Mutations in a minibinder against an NlpE-like protein

The target was an NlpE-like protein from Tenacibaculum, with the sequence: MRKITLVLFLFTTVFSSIAQNREGSLFYSTVEKTDSIYKANVDIYEVGKIEYIQIQLVDENKNELASEMAQLINREGKYFLSFKNTEKPVYPENIELTLKNEYNEINYPQINIKLYDASLRILDYSQTVFY

The starting binder was: SLEEDYEIFLENYQSQSRFFRRRLADILRIADGEERDRKMAYLEARYDEFITLSAERFRHLAELMAAQ

Co-folded model of the target and the binder:
């Protein structure tokens, strides 16, 4: 059942992607909200030029309320994540970022995950609204 | 506005769908059957998660749009 679902999904989306020139999402992410804490799990498919990963909270008017930046560091083929002044080894397929909301009430909070190159140009992003 | 939120949902859904398509194509090129099956199982689990979350968010959005 699930393998058939995946195959059918990919088959049906092939026709809509003809104009795409190999441009695609560099990562998959999930974001969970528990009380005042947002936790993102990030699976980076191809590190390439990626140097920084941002988790950002915005309100319904898209005002930035909170943000944290991580640096993805490659040392001789091993990856490390520098986040909140702590550096630890990581696999690019399983990066965890957290962001605490210090504001009491936010209507339709939105979490943005943004990937940047060394020059702080945006390479890719995802946006998740909590209803 | 809810119209903006629908566009954000759609863009995210399309972008992450491209991730799964690209990842599937690469996994199918893996020669070692055990490694290929392991990576396929991982991708399938993530895809089920992605579809479940997307459907739930779309349902919430649709309910809000119907109420406006």
């Amino acid at each position: 059942m699930r393998k058939i679902t995946l195959v059918l999904f990919l088959f049906t989306t092939v026709f809509s992607s003809i104009a795409q020139n190999r441009e695609g999402s560099l990562f998959y992410s999930t974001v969970e909200k528990t009380d005042s804490i947002y936790k993102a799990n990030v699976d980076i498919y191809e590190v390439g030029k990626i140097e920084y990963i941002q988790i950002q909270l915005v309100d319904e008017n898209k005002n930035e309320l909170a943000s944290e930046m991580a640096q993805l560091i490659n040392r001789e083929g091993k990856y490390f994540l520098s986040f909140k002044n702590t550096e630890k080894p990581v696999y690019p397929e399983n990066i965890e970022l957290t962001l605490k909301n210090e504001y009491n009430e936010i209507n339709y909070p939105q979490i943005n995950i943004k990937l940047y190159d060394a020059s702080l140009r945006i390479l890719d992003y995802s946006q998740t609204v909590f209803y | 506005s809810l119209e903006e939120d629908y566009e954000i949902f759609l863009e995210n859904y399309q972008s992450q769908s491209r991730f799964f398509r690209r990842r599937l194509a690469d996994i199918l090129r893996i020669a070692d059957g055990e490694e290929r099956d392991r990576k396929m199982a991982y991708l399938e689990a993530r895809y089920d998660e992605f579809i479940t979350l997307s459907a739930e968010r779309f349902r919430h959005l649709a309910e809000l749009m119907a109420a406006q």

Every structure and every effect on binding came from computer prediction, and none was measured.

The first mutant had tyrosine in place of Phe19, leucine in place of Met40 and arginine in place of Tyr42. What these did, basically, was boost predicted binding. On the binder's first helix, Tyr19 still lay against the target's Phe27, Tyr28 and Tyr45, and its hydroxyl allowed a new hydrogen bond to target Asp43. On the second helix, position 42 traded a hydrogen bond with Asp43 for one with the backbone of target Glu93, while position 40 made no lasting contact either way. No single mutation could be credited, and all three entered the parent sequence, the best design so far.

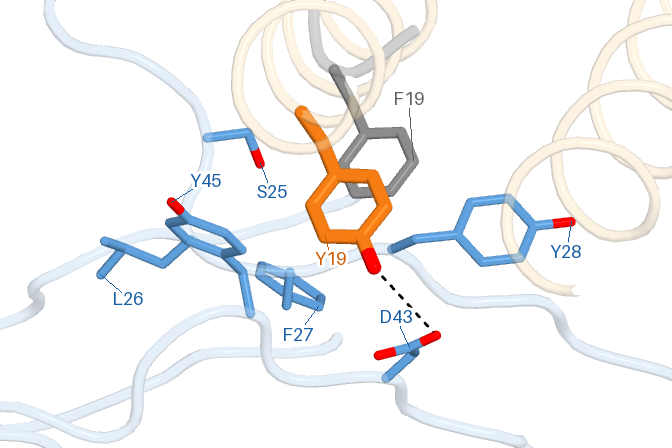
Tyrosine in place of Phe19 near target Phe27, Tyr28, Asp43 and Tyr45, with the old side chain gray, the new orange and target residues blue. In every panel, a dashed line is a polar contact in that particular model; the text goes by what most predictions agree on, which may be fewer bonds.

Next came phenylalanine in place of Leu10, glutamate in place of Tyr19 and tryptophan in place of Phe50. The outcome for predicted engagement of the target was a large loss, with no reliable binding arrangement. Leu10 had made no regular contact, but Tyr19 and Phe50 had both rested on target Tyr28. A charge among aromatic rings, or an oversized ring, could have been responsible.

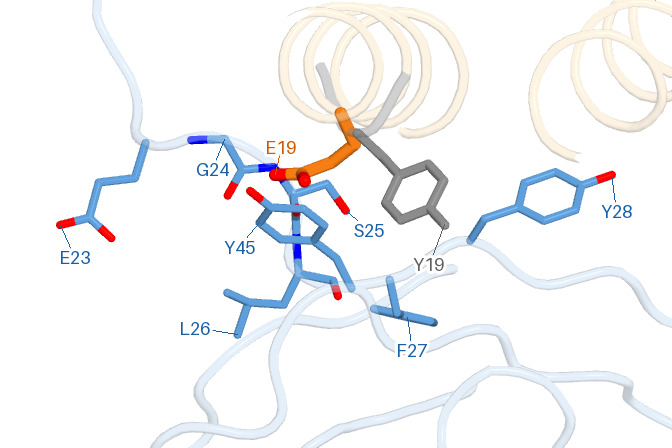
Glutamate in place of Tyr19, overlaid on the parent complex, near target Phe27, Tyr28 and Tyr45.

Engineered into the parent sequence, isoleucine in place of Glu49 greatly loosened predicted binding and left the binder's placement uncertain. From the second helix, Glu49 had hydrogen-bonded to target Tyr28 and touched Thr30. Isoleucine cannot make that bond, which suggested a need for a polar group with some reach.

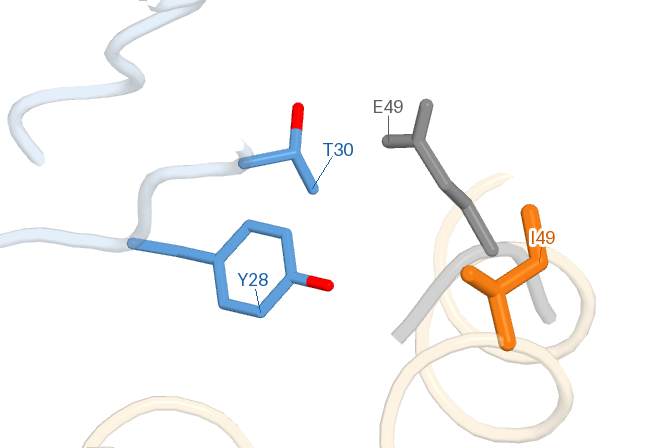
Isoleucine in place of Glu49, with target Tyr28 and Thr30.

What leucine in place of Gln14 did, basically, was leave predicted binding about as it was. This first-helix glutamine had only grazed the target's Ser16, Ser17 and Gln20, and leucine just brushed Ser16, apparently finding little surface to bury. The parent kept Gln14.

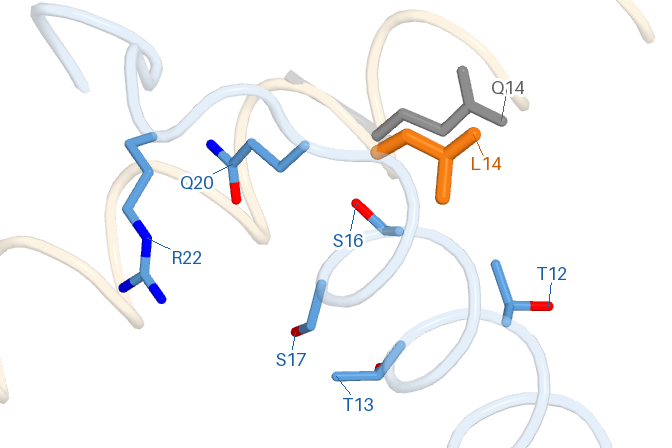
Leucine in place of Gln14, with target Ser16, Ser17 and Gln20.

The outcome of phenylalanine in place of Leu2, valine in place of Tyr19 and histidine in place of Arg46 was a severe loss of predicted engagement, with no dependable model of the complex. Leu2 had not been a consistent contact. Valine, however, lacked Tyr19's ring and hydroxyl, and histidine replaced a second-helix arginine that had reached the target's Tyr28, Asn41, Asp43 and Glu93. Either might have hurt.

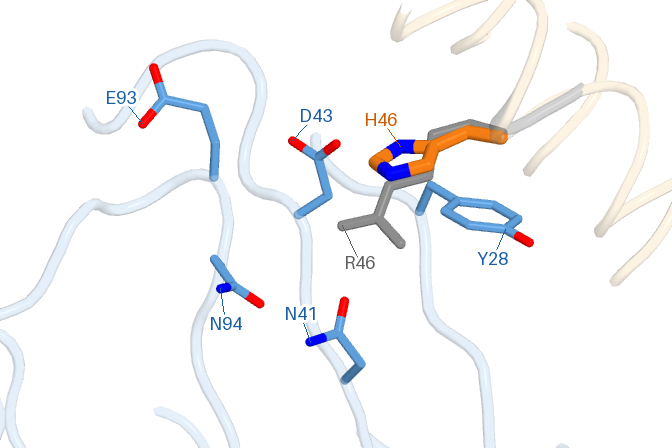
Histidine in place of Arg46, overlaid on the parent complex, with target Tyr28, Asn41, Asp43 and Glu93.

Introduced near the start of the first helix, alanine in place of Asp5 tightened predicted binding. Aspartate had touched target Tyr131, whereas alanine touched both Val129 and Tyr131. Elsewhere, the binder's Leu2 gained contact with target Tyr108 and its Glu11 paired with target Arg22, although its Arg23 lost a salt bridge to Asp43. A methyl group probably suited this hydrophobic patch better than a carboxylate, which is costly to strip of water. Ala5 joined the parent sequence.

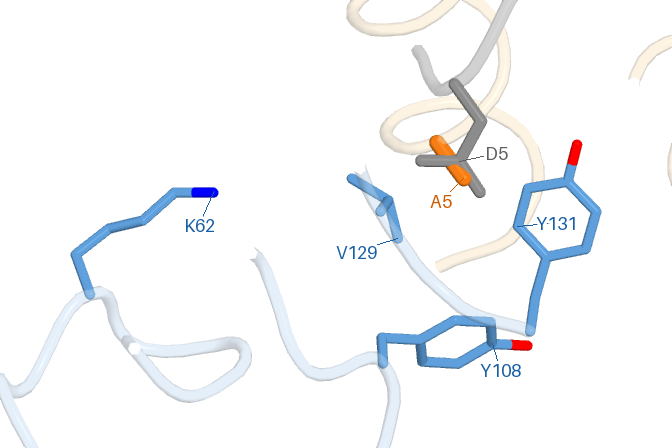
Alanine in place of Asp5, with target Tyr108, Val129 and Tyr131.

What tyrosine in place of Arg46 did, basically, was reduce predicted binding sharply. Tyrosine lay against target Tyr28 and Asp43, but lost the salt bridge to Asp43 and the hydrogen bonds to Asn41 and the Glu93 backbone. The binder's Phe20 also left target Phe9. A rigid ring may have fitted poorly in this largely polar spot.

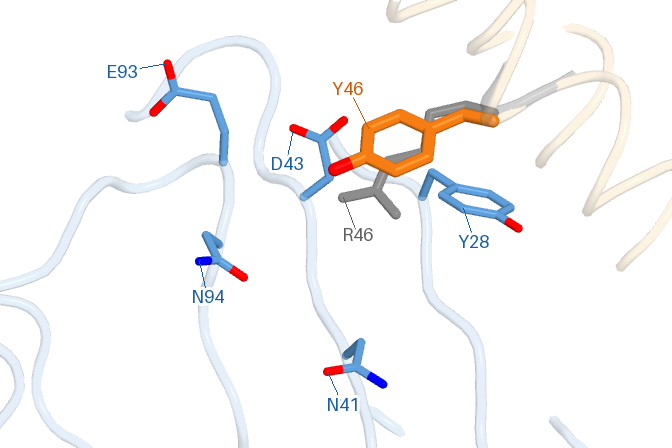
Tyrosine in place of Arg46, with target Tyr28, Asn41, Asp43 and Glu93.

For aspartate in place of Gln16, arginine in place of Tyr19 and isoleucine in place of Leu43, the predicted outcome was a loss of engagement. Asp16 gave up glutamine's contacts with target Tyr28 and the Ser29 backbone. Arg19 turned to the backbone of target Gly24 and Phe27 and formed a salt bridge with Asp124, while Ile43 newly touched target Tyr45. The binder shifted, and its Ala5 and Ile8 left target Val129 and Gln127, respectively. The new contacts seemed not to repay the old.

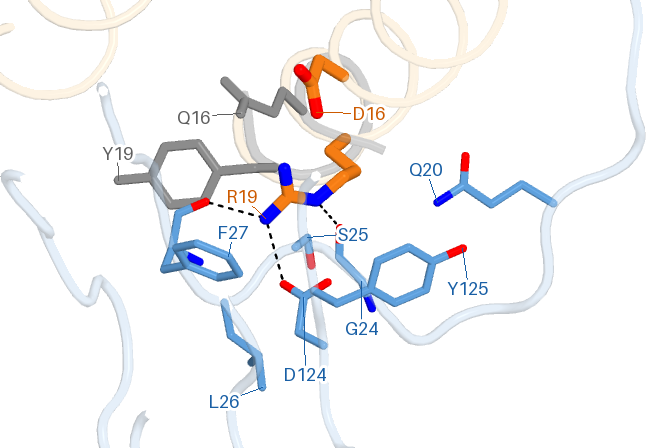
Arginine in place of Tyr19 and aspartate in place of Gln16, with target Gly24, Phe27 and Asp124.

Built into the first helix, valine in place of Asp26 roughly preserved predicted binding. Aspartate had hydrogen-bonded to target Tyr45, and valine made no persistent contact. That bond may have been worth little, or was offset as binder Arg23 regained its salt bridge with Asp43. The parent retained Asp26.

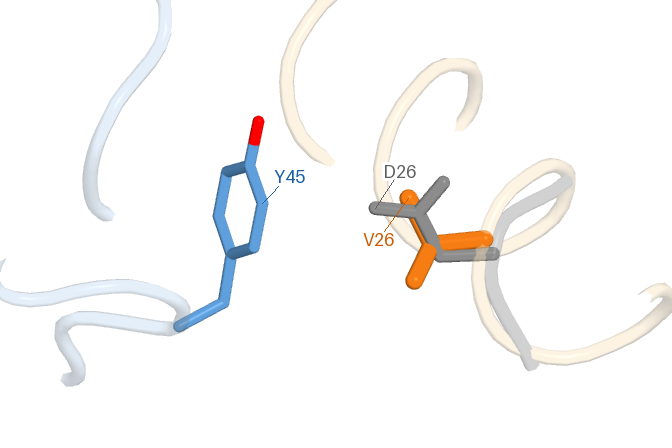
Valine in place of Asp26, with target Tyr45.

What valine in place of Gln16 did, basically, was cut predicted binding steeply. Valine still touched target Tyr28 but could not reproduce the hydrogen bond to the Ser29 backbone. Since the shorter aspartate had also lost that bond, glutamine's length and amide both seemed to matter. Valine is also a poor helix former.

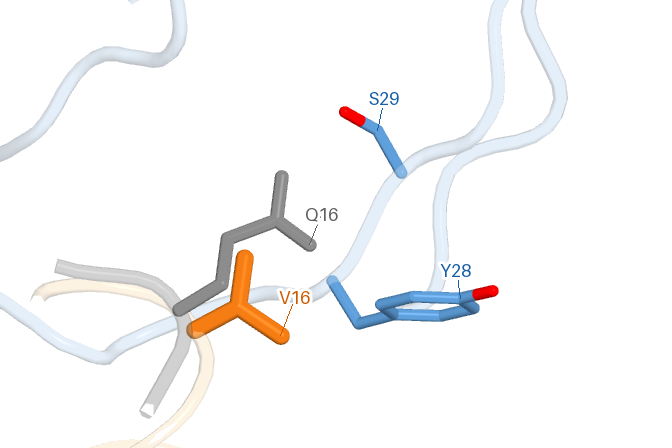
Valine in place of Gln16, with target Tyr28 and Ser29.

The outcome of arginine in place of Glu11 for predicted engagement was essentially no change. This first-helix position exchanged a salt bridge with target Arg22 for a hydrogen bond with target Gln127. Long polar side chains of either charge could apparently find a partner here. Glu11 stayed.

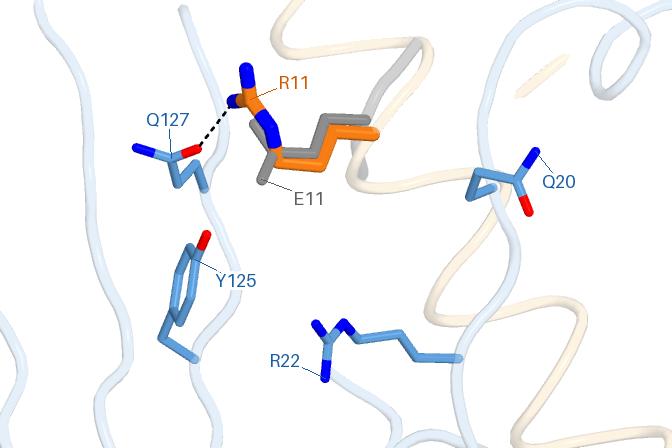
Arginine in place of Glu11, with target Arg22 and Gln127.

Engineered into the parent sequence, glutamate in place of Arg46 more or less preserved predicted binding. Glutamate touched target Tyr28 and Asp43, but lost arginine's polar bonds and brought its negative charge close to that of Asp43. New contacts may have compensated, including binder Asn12 with target Gln127 and binder Arg22 with the target's own Glu46. Lost bonds alone therefore could not explain the tyrosine result, and flexibility perhaps mattered more than charge. The parent kept Arg46.

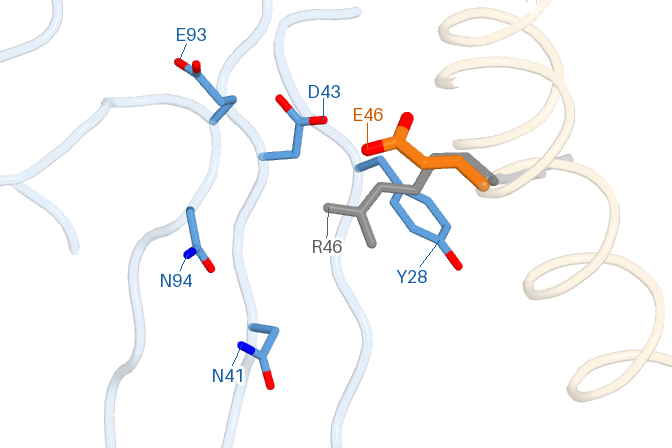
Glutamate in place of Arg46, with target Tyr28, Asn41, Asp43 and Glu93.

What isoleucine in place of Leu2, valine in place of Ser17 and proline in place of Leu40 did, basically, was reduce predicted binding. Ile2 stayed on target Tyr108, Val17 lost serine's faint contacts with target Thr12, Thr13 and Ser16, and position 40 still had no regular partner. These contacts explained little, though proline might have disturbed the second helix.

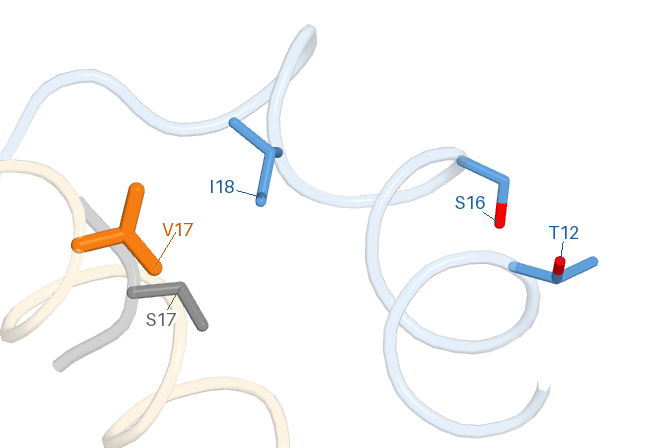
Valine in place of Ser17, with target Thr12, Ser16 and Ile18.

The outcome of glutamate in place of Phe20, leucine in place of Arg23 and isoleucine in place of Arg57 was a heavy loss of predicted engagement, and the binder could not be placed with confidence. Phe20 had rested on target Phe9 and Tyr28, Arg23 on Tyr45, and Arg57 had shared a backbone hydrogen bond with Tyr131. A charge between aromatic rings was a plausible cause, though it was not tested alone.

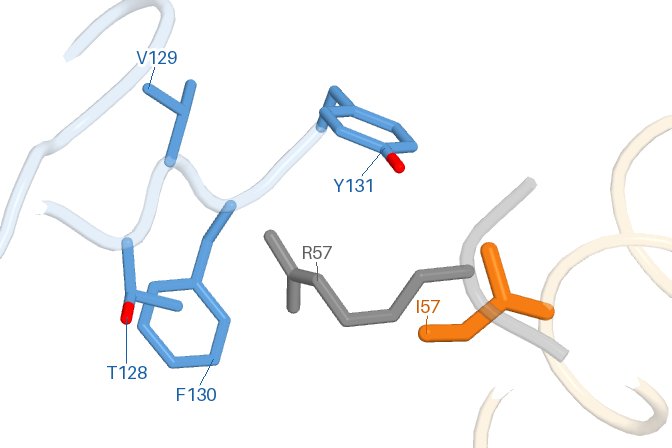
Isoleucine in place of Arg57, overlaid on the parent complex, with target Thr128, Val129, Phe130 and Tyr131.

Introduced together, phenylalanine in place of Ile8 and threonine in place of both Glu11 and Glu49 greatly loosened predicted binding, leaving no trustworthy arrangement. Ile8 had fitted against target Gln127 and Val129, where a ring might have been too bulky, and Glu11 had paired with target Arg22. Threonine at 49 was probably too short to bond with target Tyr28, consistent with the isoleucine result, but the effects could not be separated.

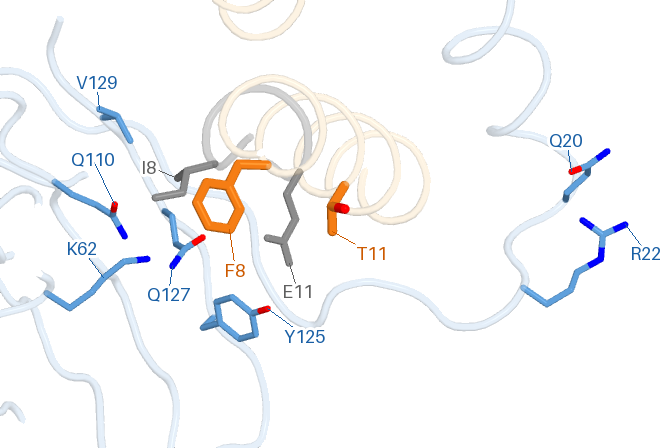
Phenylalanine in place of Ile8 and threonine in place of Glu11, with target Arg22, Gln127 and Val129.

What alanine in place of Arg29 did, basically, was boost predicted binding. Neither side chain at this first-helix position kept contact with the target. Nearby, binder Ile27 gained contact with target Tyr45, while a few contacts elsewhere lapsed, including Glu11's salt bridge. The effect was presumably indirect, and the contacts did not fully explain it. Ala29 was kept.

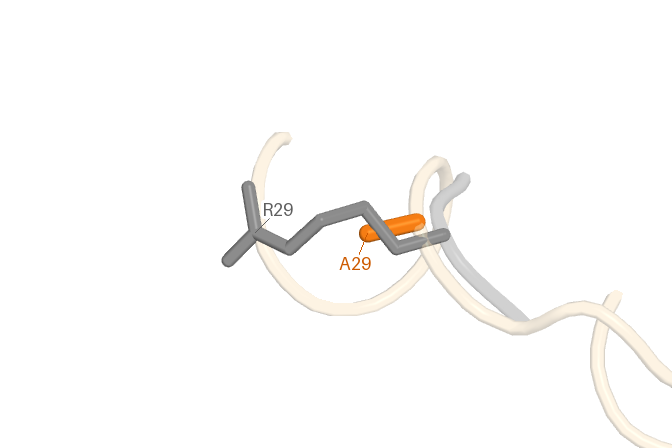
Alanine in place of Arg29, with no target residue close enough to draw.

This last mutant, carrying Ala5, Tyr19, Ala29, Leu40 and Arg42, was the best overall, with a confidently modelled interface and far better predicted binding than the start.

Its sequence was: SLEEAYEIFLENYQSQSRYFRRRLADILAIADGEERDRKLARLEARYDEFITLSAERFRHLAELMAAQ

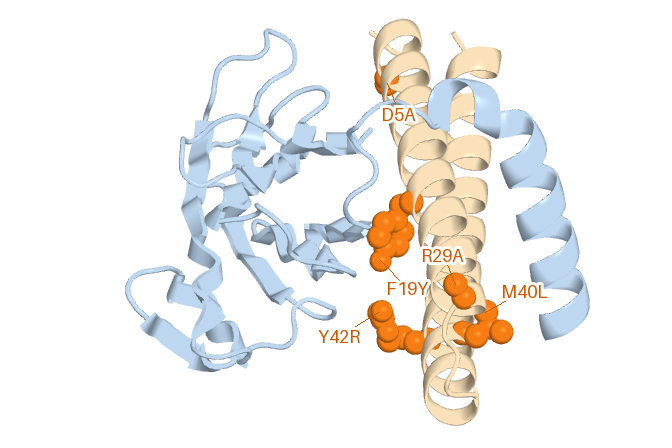
The final complex, with the target pale blue, the binder pale orange and side chains that differ from the start as orange spheres.

The predictions favored a binder that surrounded the target's Tyr28 with both rings and polar groups. Tyr19, Phe20 and Phe50 supplied the rings, although their importance was inferred only from combined mutations. Single mutations supported Gln16 and Glu49, long polar side chains that bonded to the target's Ser29 backbone and Tyr28, respectively. Position 46 accepted flexible arginine or glutamate. At a second patch, around target Val129 and Tyr131, the predictions favored a small nonpolar residue at binder position 5, accompanied by Ile8, His60, Leu61 and Leu64. They also preferred alanine at 29, away from the target, and tolerated the single substitutions at 11, 14 and 26.

The predictions argued against branched side chains such as valine or isoleucine at 16 and 49, tyrosine at 46 and aspartate at 5. Less certainly, they discouraged giving up the rings at 19 and 20, or placing proline in the second helix.